Minibinder variants against a Gemmataceae nuclease

The site on this Gemmataceae nuclease posed a problem of fit. Its helices mixed small residues with leucine and phenylalanine, and charged side chains and a loop lay alongside. A 68-residue helical minibinder had to cover the nonpolar surface while accommodating the polar groups around it.

Target sequence, possibly a single domain of the protein: MAKQDPVLKELRSAAKGLLFPSETDAPLEAFAWPGGDGPPDEAAVRANAKVDAEVPVERLTLADLTRTIPDEGRGPFLPLFAVLAHHLSGAAVFKVGETEIDVYIVGRTTDGRYAGVKTKVVET

Starting binder sequence: SAQEEREEAEEARLPPEMRRAVQRGYEMLKRAPSVAAFARGLRNLGEYNAEETLTIIIGALQRARRNQ

Predicted complex (target, then binder):
Amino acid sequence: MAKQDPVLKELRSAAKGLLFPSETDAPLEAFAWPGGDGPPDEAAVRANAKVDAEVPVERLTLADLTRTIPDEGRGPFLPLFAVLAHHLSGAAVFKVGETEIDVYIVGRTTDGRYAGVKTKVVET
Amino acid sequence: SAQEEREEAEEARLPPEMRRAVQRGYEMLKRAPSVAAFARGLRNLGEYNAEETLTIIIGALQRARRNQ
């Protein structure tokens, strides 16, 4: 039986019950990918999330993403953001697609993997 | 780096009330069983500046991670 990943366990715990606001509020799910030669970049996201070449990818900071959450809804995300900041280096946000957008918040663990949380956002 | 020095200088210029809140937050972080428990605990105190305090500490955690 494979040993539970403690970073993913903490991310799942901090993300539990959160809904990322958009036209269709969606949960956030923890994930991990194989690591690369540095912090995650657009190429790593395209390869791991199997993003077709014609699909746009936008890179944001976590601060940029936070500003999209209404002020009264931000507080519940702060424990999750603290967990991300504690465990991950080079954490960045990647928005994949248009209208129905996959959002990846991903950074590099100390053991060299990529990990984070992902959600789905609908923007019209 | 110059960016890190600017961020540290900005933190040092916080109003005294915020500096004390951040200091108390660091003490809570040291005692907490996890970072998530720390953040939830700080929010649960219900202080008017809890979210700003957490935001500042989150920034410091990110800076510390970059320096490793």

Every structure and outcome here reflects how a predictive model saw the interface, and none was measured in a laboratory. All mutations were in the binder, and each mutant was built from and compared with the current lead, initially the starting design.

1. T55V/R65N changed two residues in helix 4. T55 had grazed target L78, while R65 had hydrogen-bonded to the backbone of target H86 and rested against H87, L88 and S89. Predicted affinity was far lower. V55 still grazed L78 and N65 bonded to the target backbone at A85, H86 and G90, but the binder shifted and its R40 lost a hydrogen bond to target S13. Losing arginine's long reach may have mattered, although neither mutation was isolated.

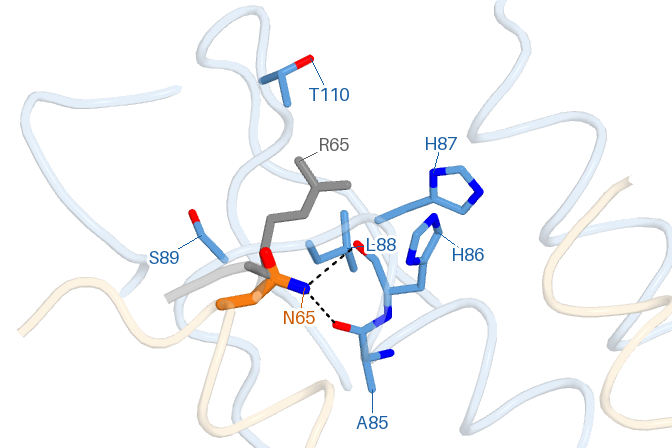
R65N near target A85 through S89, with the old side chain gray, the new one orange and target residues blue. In every panel, a dashed line is a polar contact in that particular model; some don't hold up in repeat predictions, and the text doesn't count them.

2. E51R/R65V replaced the glutamate lying against target G75 and L78, along with the arginine at the target loop. The calculation strongly disfavored the pair and gave no reliable placement. The charge reversal, the loss of a hydrogen-bonding side chain, or both could have been responsible.

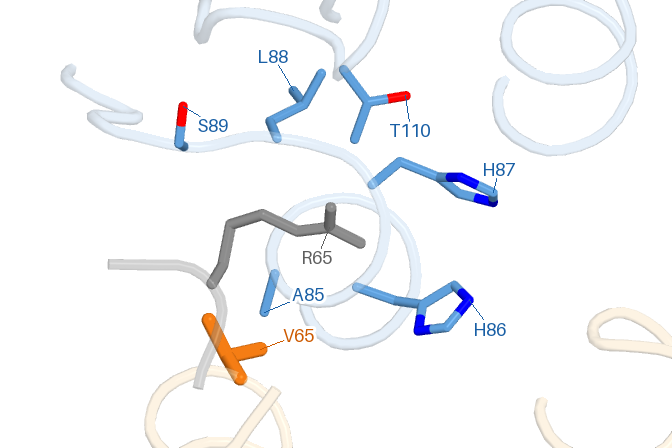
R65V overlaid on the earlier pose, near target A85 through S89.

3. Q62L put leucine in helix 4, where glutamine had touched target A85. The mutant was predicted to bind much worse. Its position on the target was uncertain, and the modest original contact did not explain so large a loss.

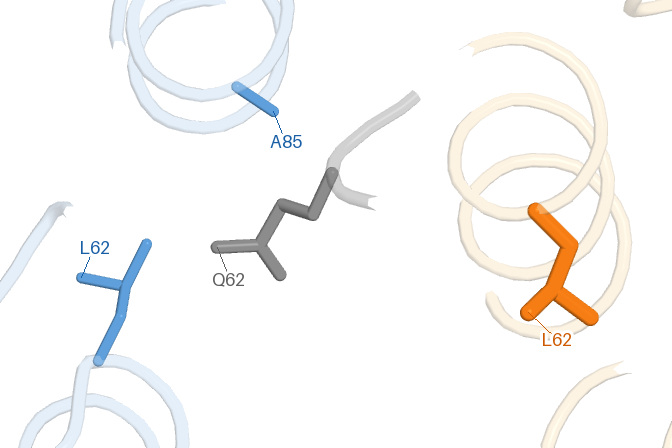
Q62L overlaid on the earlier pose, beside target L62 and A85.

4. V35T altered a helix 3 valine nestled against target A82 and H86. This was expected to reduce affinity sharply, and no dependable complex emerged. Threonine has nearly the shape of valine, so the likely cost was placing a hydroxyl in a nonpolar contact.

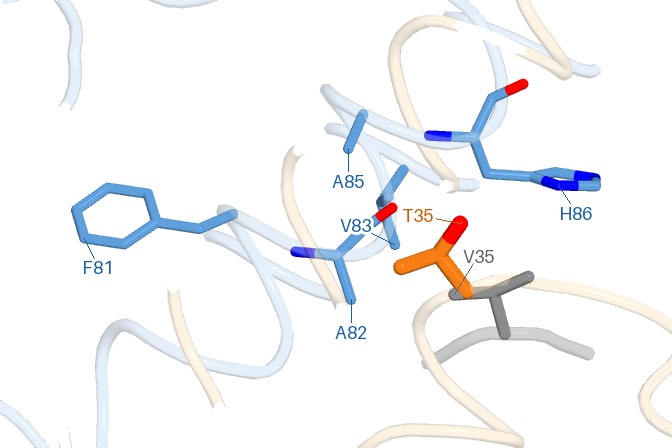
V35T overlaid on the earlier pose, near target A82, V83 and H86.

5. I58L moved the branch point of a helix 4 side chain that had met target L78, F81 and A82. Predicted affinity fell steeply. The binder could not be placed with confidence, suggesting that in the starting arrangement this contact depended on shape as well as hydrophobicity.

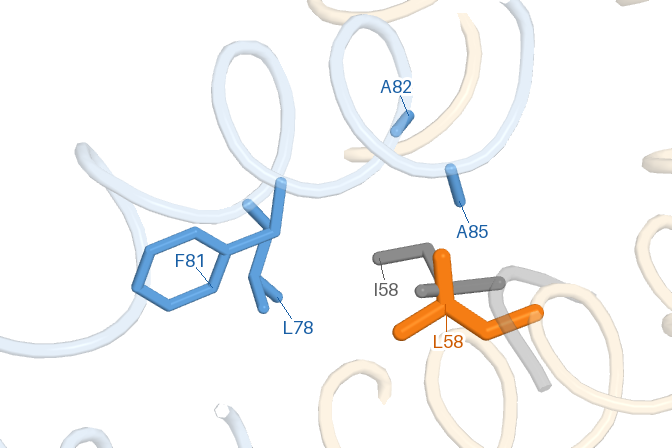
I58L overlaid on the earlier pose, facing target L78, F81, A82 and A85.

6. E51D shortened the acidic side chain beside target G75 and L78. The calculation favored it, and it became the current lead. D51 kept the negative charge and the contact with L78 but no longer reached G75. These contacts offered no clear reason for the gain.

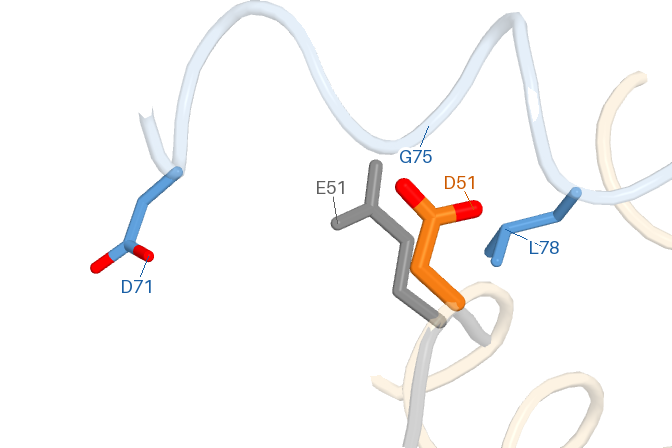
E51D with target D71, G75 and L78.

7. G59H added a side chain at a helix 4 position that had made no consistent target contact. Much weaker binding was predicted. H59 found no steady partner either, but the binder moved: its A50, T53 and I57 met target R74, L78 and A82, respectively, while D51 left target L78 and I58 left L78 and F81. The effect was probably indirect.

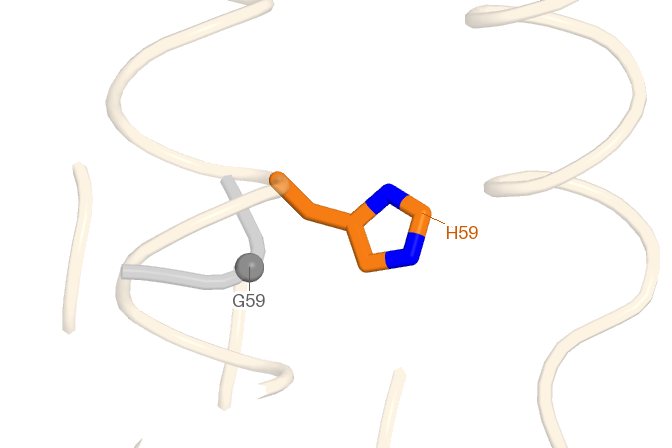
G59H, with no target residue near enough to draw.

8. R43W replaced a helix 3 arginine that had hydrogen-bonded to the backbone of target G75 and lain along G75, P76 and P79. The mutant was predicted to bind better and was carried forward. W43 covered target G75 and L78, and the binder shifted so that D51 exchanged target L78 for a salt bridge with R67. Binder A50 and T53 reached target R74 and L78, while I58 withdrew from target L78 and F81. G59H had produced several of the same changes, so the gain plausibly came from the salt bridge and from the broad indole ring lying over a glycine.

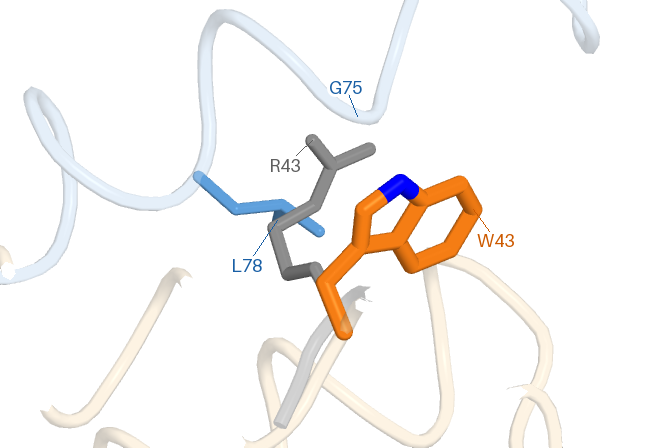
R43W beside target G75 and L78, with the old binder overlaid on the new pose.

9. V35P/D51E changed the valine against target A82 and H86 and the aspartate paired with target R67. Predicted affinity was higher, making this the current lead. P35 retained both contacts, and the restored E51 leaned on R67 while keeping the salt bridge. Binder I57 also reached target L78, and R65 gained a hydrogen bond to the backbone of target L88. The longer acid may have suited the shifted arrangement, and proline offered a compact nonpolar surface, but their contributions were not separated.

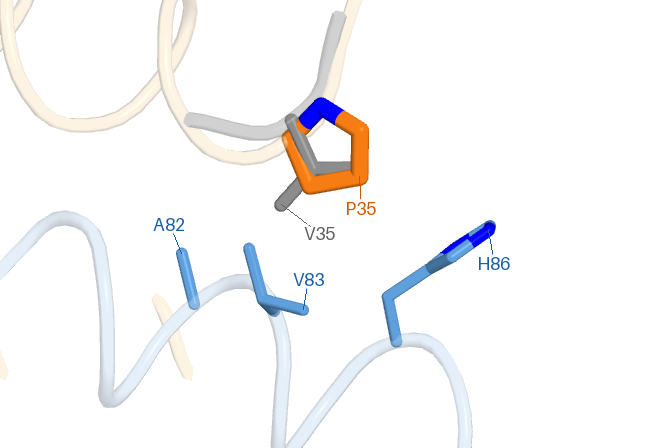
V35P with target A82, V83 and H86.

10. P35A/R65L replaced the proline touching target A82 and H86 and the arginine bonded to the target backbone at A85, H86 and L88. The pair was heavily disfavored by the calculation, with no trustworthy binding geometry. Leucine's side chain cannot donate hydrogen bonds, a likely cost, though the smaller alanine may also have contributed.

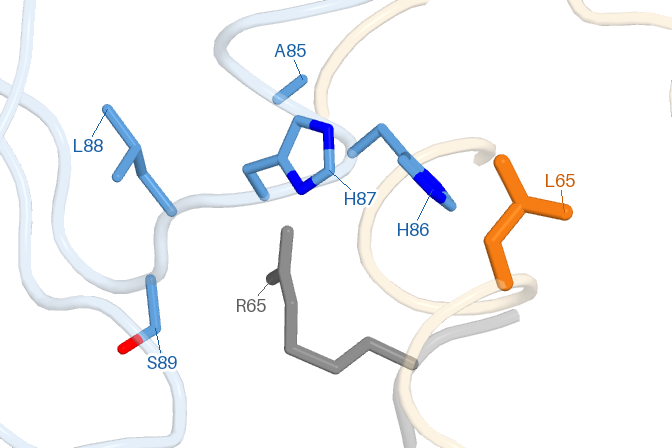
R65L overlaid on the earlier pose, near target A85 through S89.

11. E4A removed a helix 1 charge that had no lasting contact with the target. Predicted affinity was essentially unchanged, and the current lead stayed. A4 likewise made no steady contact, which probably explained the tolerance.

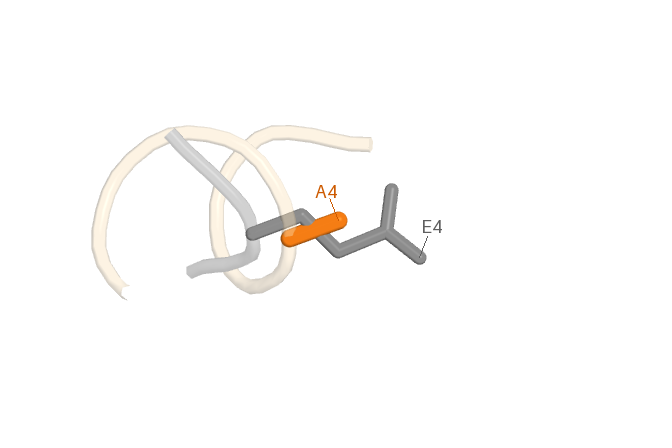
E4A, with no target residue within drawing range.

12. A36K/A37S changed neighboring alanines in helix 3, of which only A36 had brushed the target, at P79 and V83. The calculation showed no real preference, and neither mutation was kept. K36 hydrogen-bonded to target S13 and touched A14, P79 and V83, while S37 had no steady partner. The cost of ordering and desolvating a lysine may have offset the added contacts.

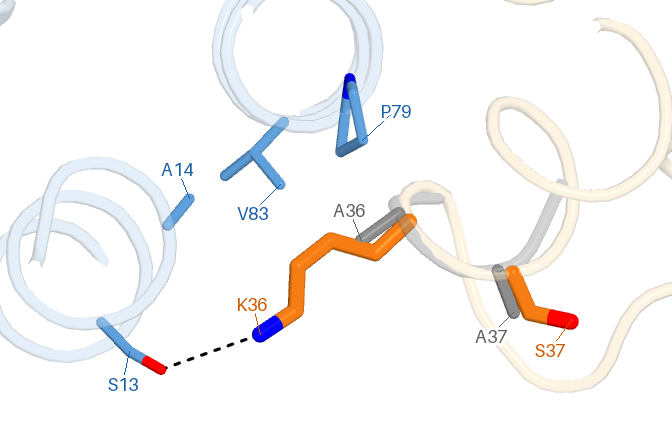
A36K/A37S with target S13, A14, P79 and V83.

13. A50D/E51V moved an acid one position along helix 4, where A50 had touched target R74 and E51 had paired with target R67. The mutant was predicted to bind far worse and had no well-defined placement. Valine could not form the salt bridge, and the adjacent aspartate apparently did not compensate.

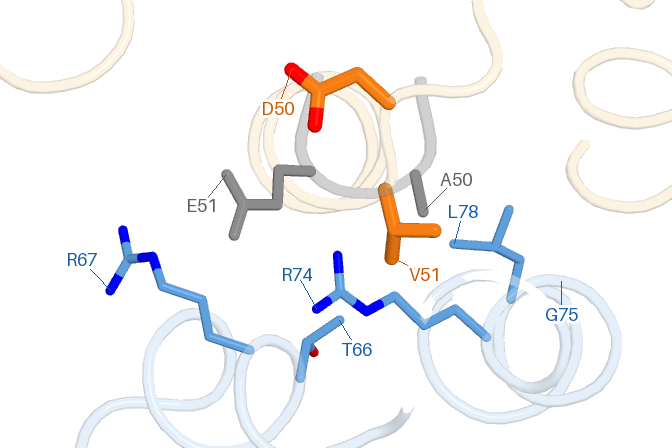
A50D/E51V with target T66, R67, R74, G75 and L78.

14. A50Q/R65K enlarged the alanine against target R74 and put lysine in place of the arginine at the target loop. A large reduction in affinity was expected. Q50 touched target D71 and R74 and bonded to the D71 backbone, and binder A39 met target L78. K65 kept backbone bonds to target A85 and L88 but lost H86 and S89. Positive charge alone may not have replaced arginine's branched hydrogen-bonding group, although Q50 could have shared the blame.

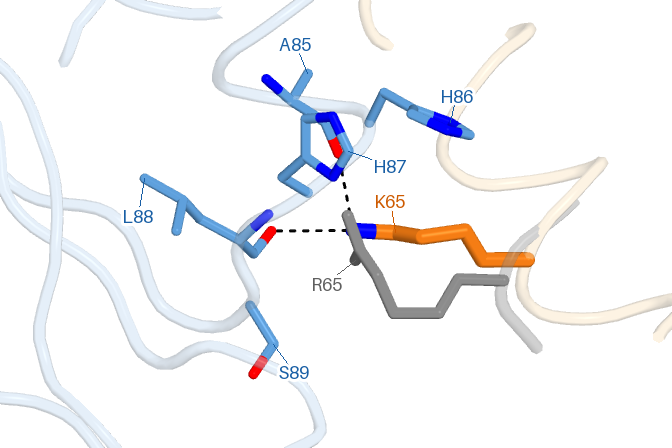
R65K with target A85 through S89.

15. E51M substituted an uncharged side chain of similar length for the glutamate paired with target R67. Predicted affinity was much lower, and the complex was poorly defined. This single mutation pointed to the negative charge as the important feature.

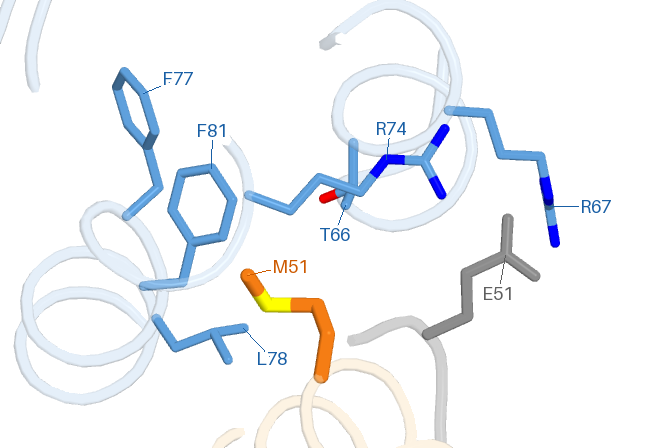
E51M overlaid on the earlier pose, near target T66, R67, R74 and L78.

16. L54H/I58F introduced two rings into helix 4. L54 had sat among target L62, A63, L78 and F81, and I58 had touched L62. The calculation strongly disfavored the combination. H54 contacted target L62, A63 and T66, and F58 met L62, F81 and A85. Binder A39 gained target L78, while E51 lost its packing against R67. Polar histidine probably suited the hydrophobic patch poorly, though phenylalanine's bulk could also have mattered.

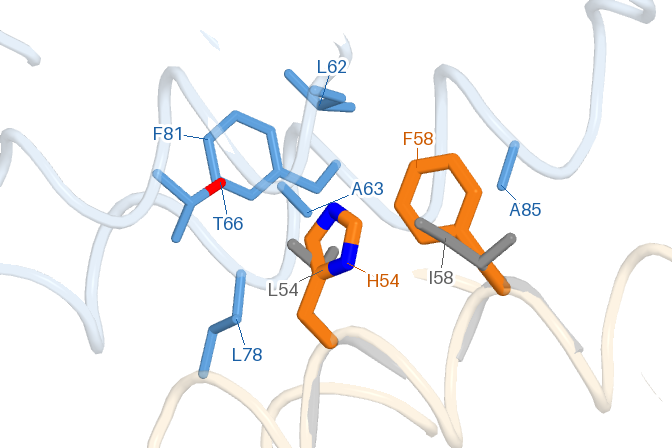
L54H/I58F with target L62, A63, T66, L78, F81 and A85.

17. I58T placed a smaller, polar residue where isoleucine had touched target L62. It was predicted to bind about equally well and was not retained. T58 made no steady contact, and binder E51 and L54 lost packing against target R67 and L78, respectively. Position 58 seemed less central after the shift than when I58L was tried.

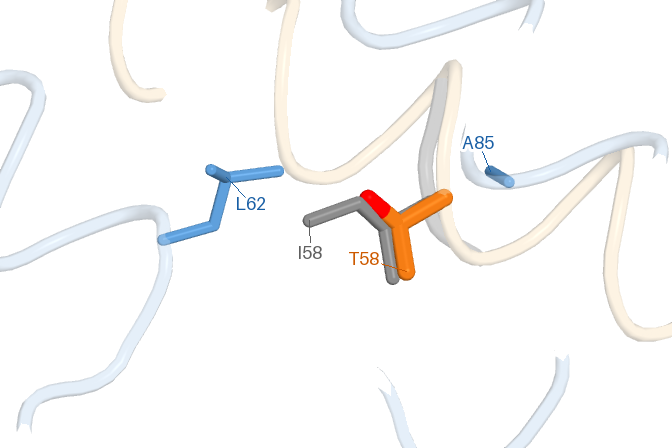
I58T with target L62 and A85.

18. P35L enlarged the residue against target A82 and H86. This was expected to reduce affinity greatly. L35 touched target V83 and H86 but not A82. Binder L54 and I57 both lost target L78, and R65 lost its bond to L88, suggesting that the extra bulk disturbed the seating of helix 4.

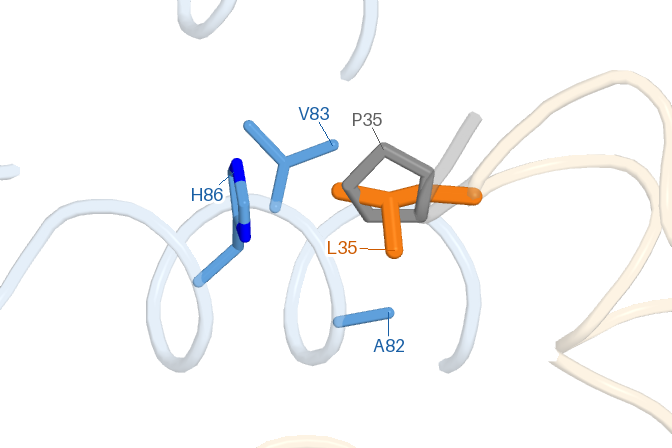
P35L with target A82, V83 and H86.

The best design overall was mutant 9, which differed from the start by V35P/R43W, since position 51 had returned to glutamate. It had a confidently modelled interface and was predicted to bind far better than the starting design.

Final binder sequence: SAQEEREEAEEARLPPEMRRAVQRGYEMLKRAPSPAAFARGLWNLGEYNAEETLTIIIGALQRARRNQ

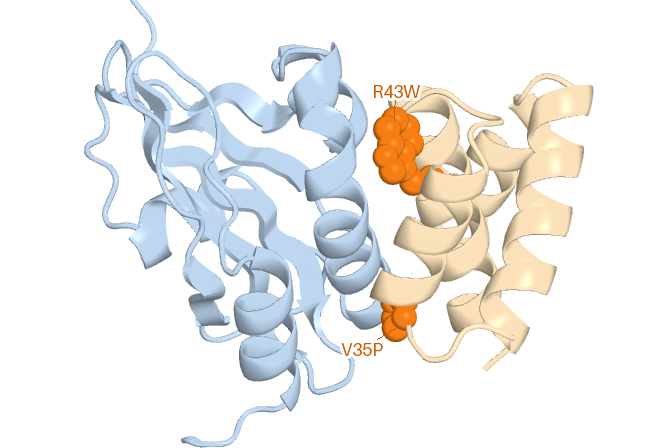
The final complex, with the target pale blue, the binder pale orange and the side chains changed by V35P/R43W as orange spheres.

The predictions favored a nonpolar center with polar anchors on either side. On binder helix 3, they preferred a compact nonpolar residue at 35 against target A82 and H86, and tryptophan at 43 over target G75 and L78, with binder A39 resting on P79 between them. On helix 4, L54, I57 and L61 supplied aliphatic cover for target L62, L78, F81, A82 and A85, although 57 and 61 were never varied. The favored anchors were an acid at binder position 51 for target R67 and arginine at 65 for the target backbone at A85, H86 and L88, though R65 was only ever replaced alongside another mutation. The calculations argued against a hydroxyl or extra bulk at 35, loss of the acid at 51, histidine at 59, leucine at 62 and probably a polar residue at 54. Position 58 was sensitive to shape in the starting arrangement but tolerated threonine in the later one, and extra contacts from position 36 brought no predicted gain.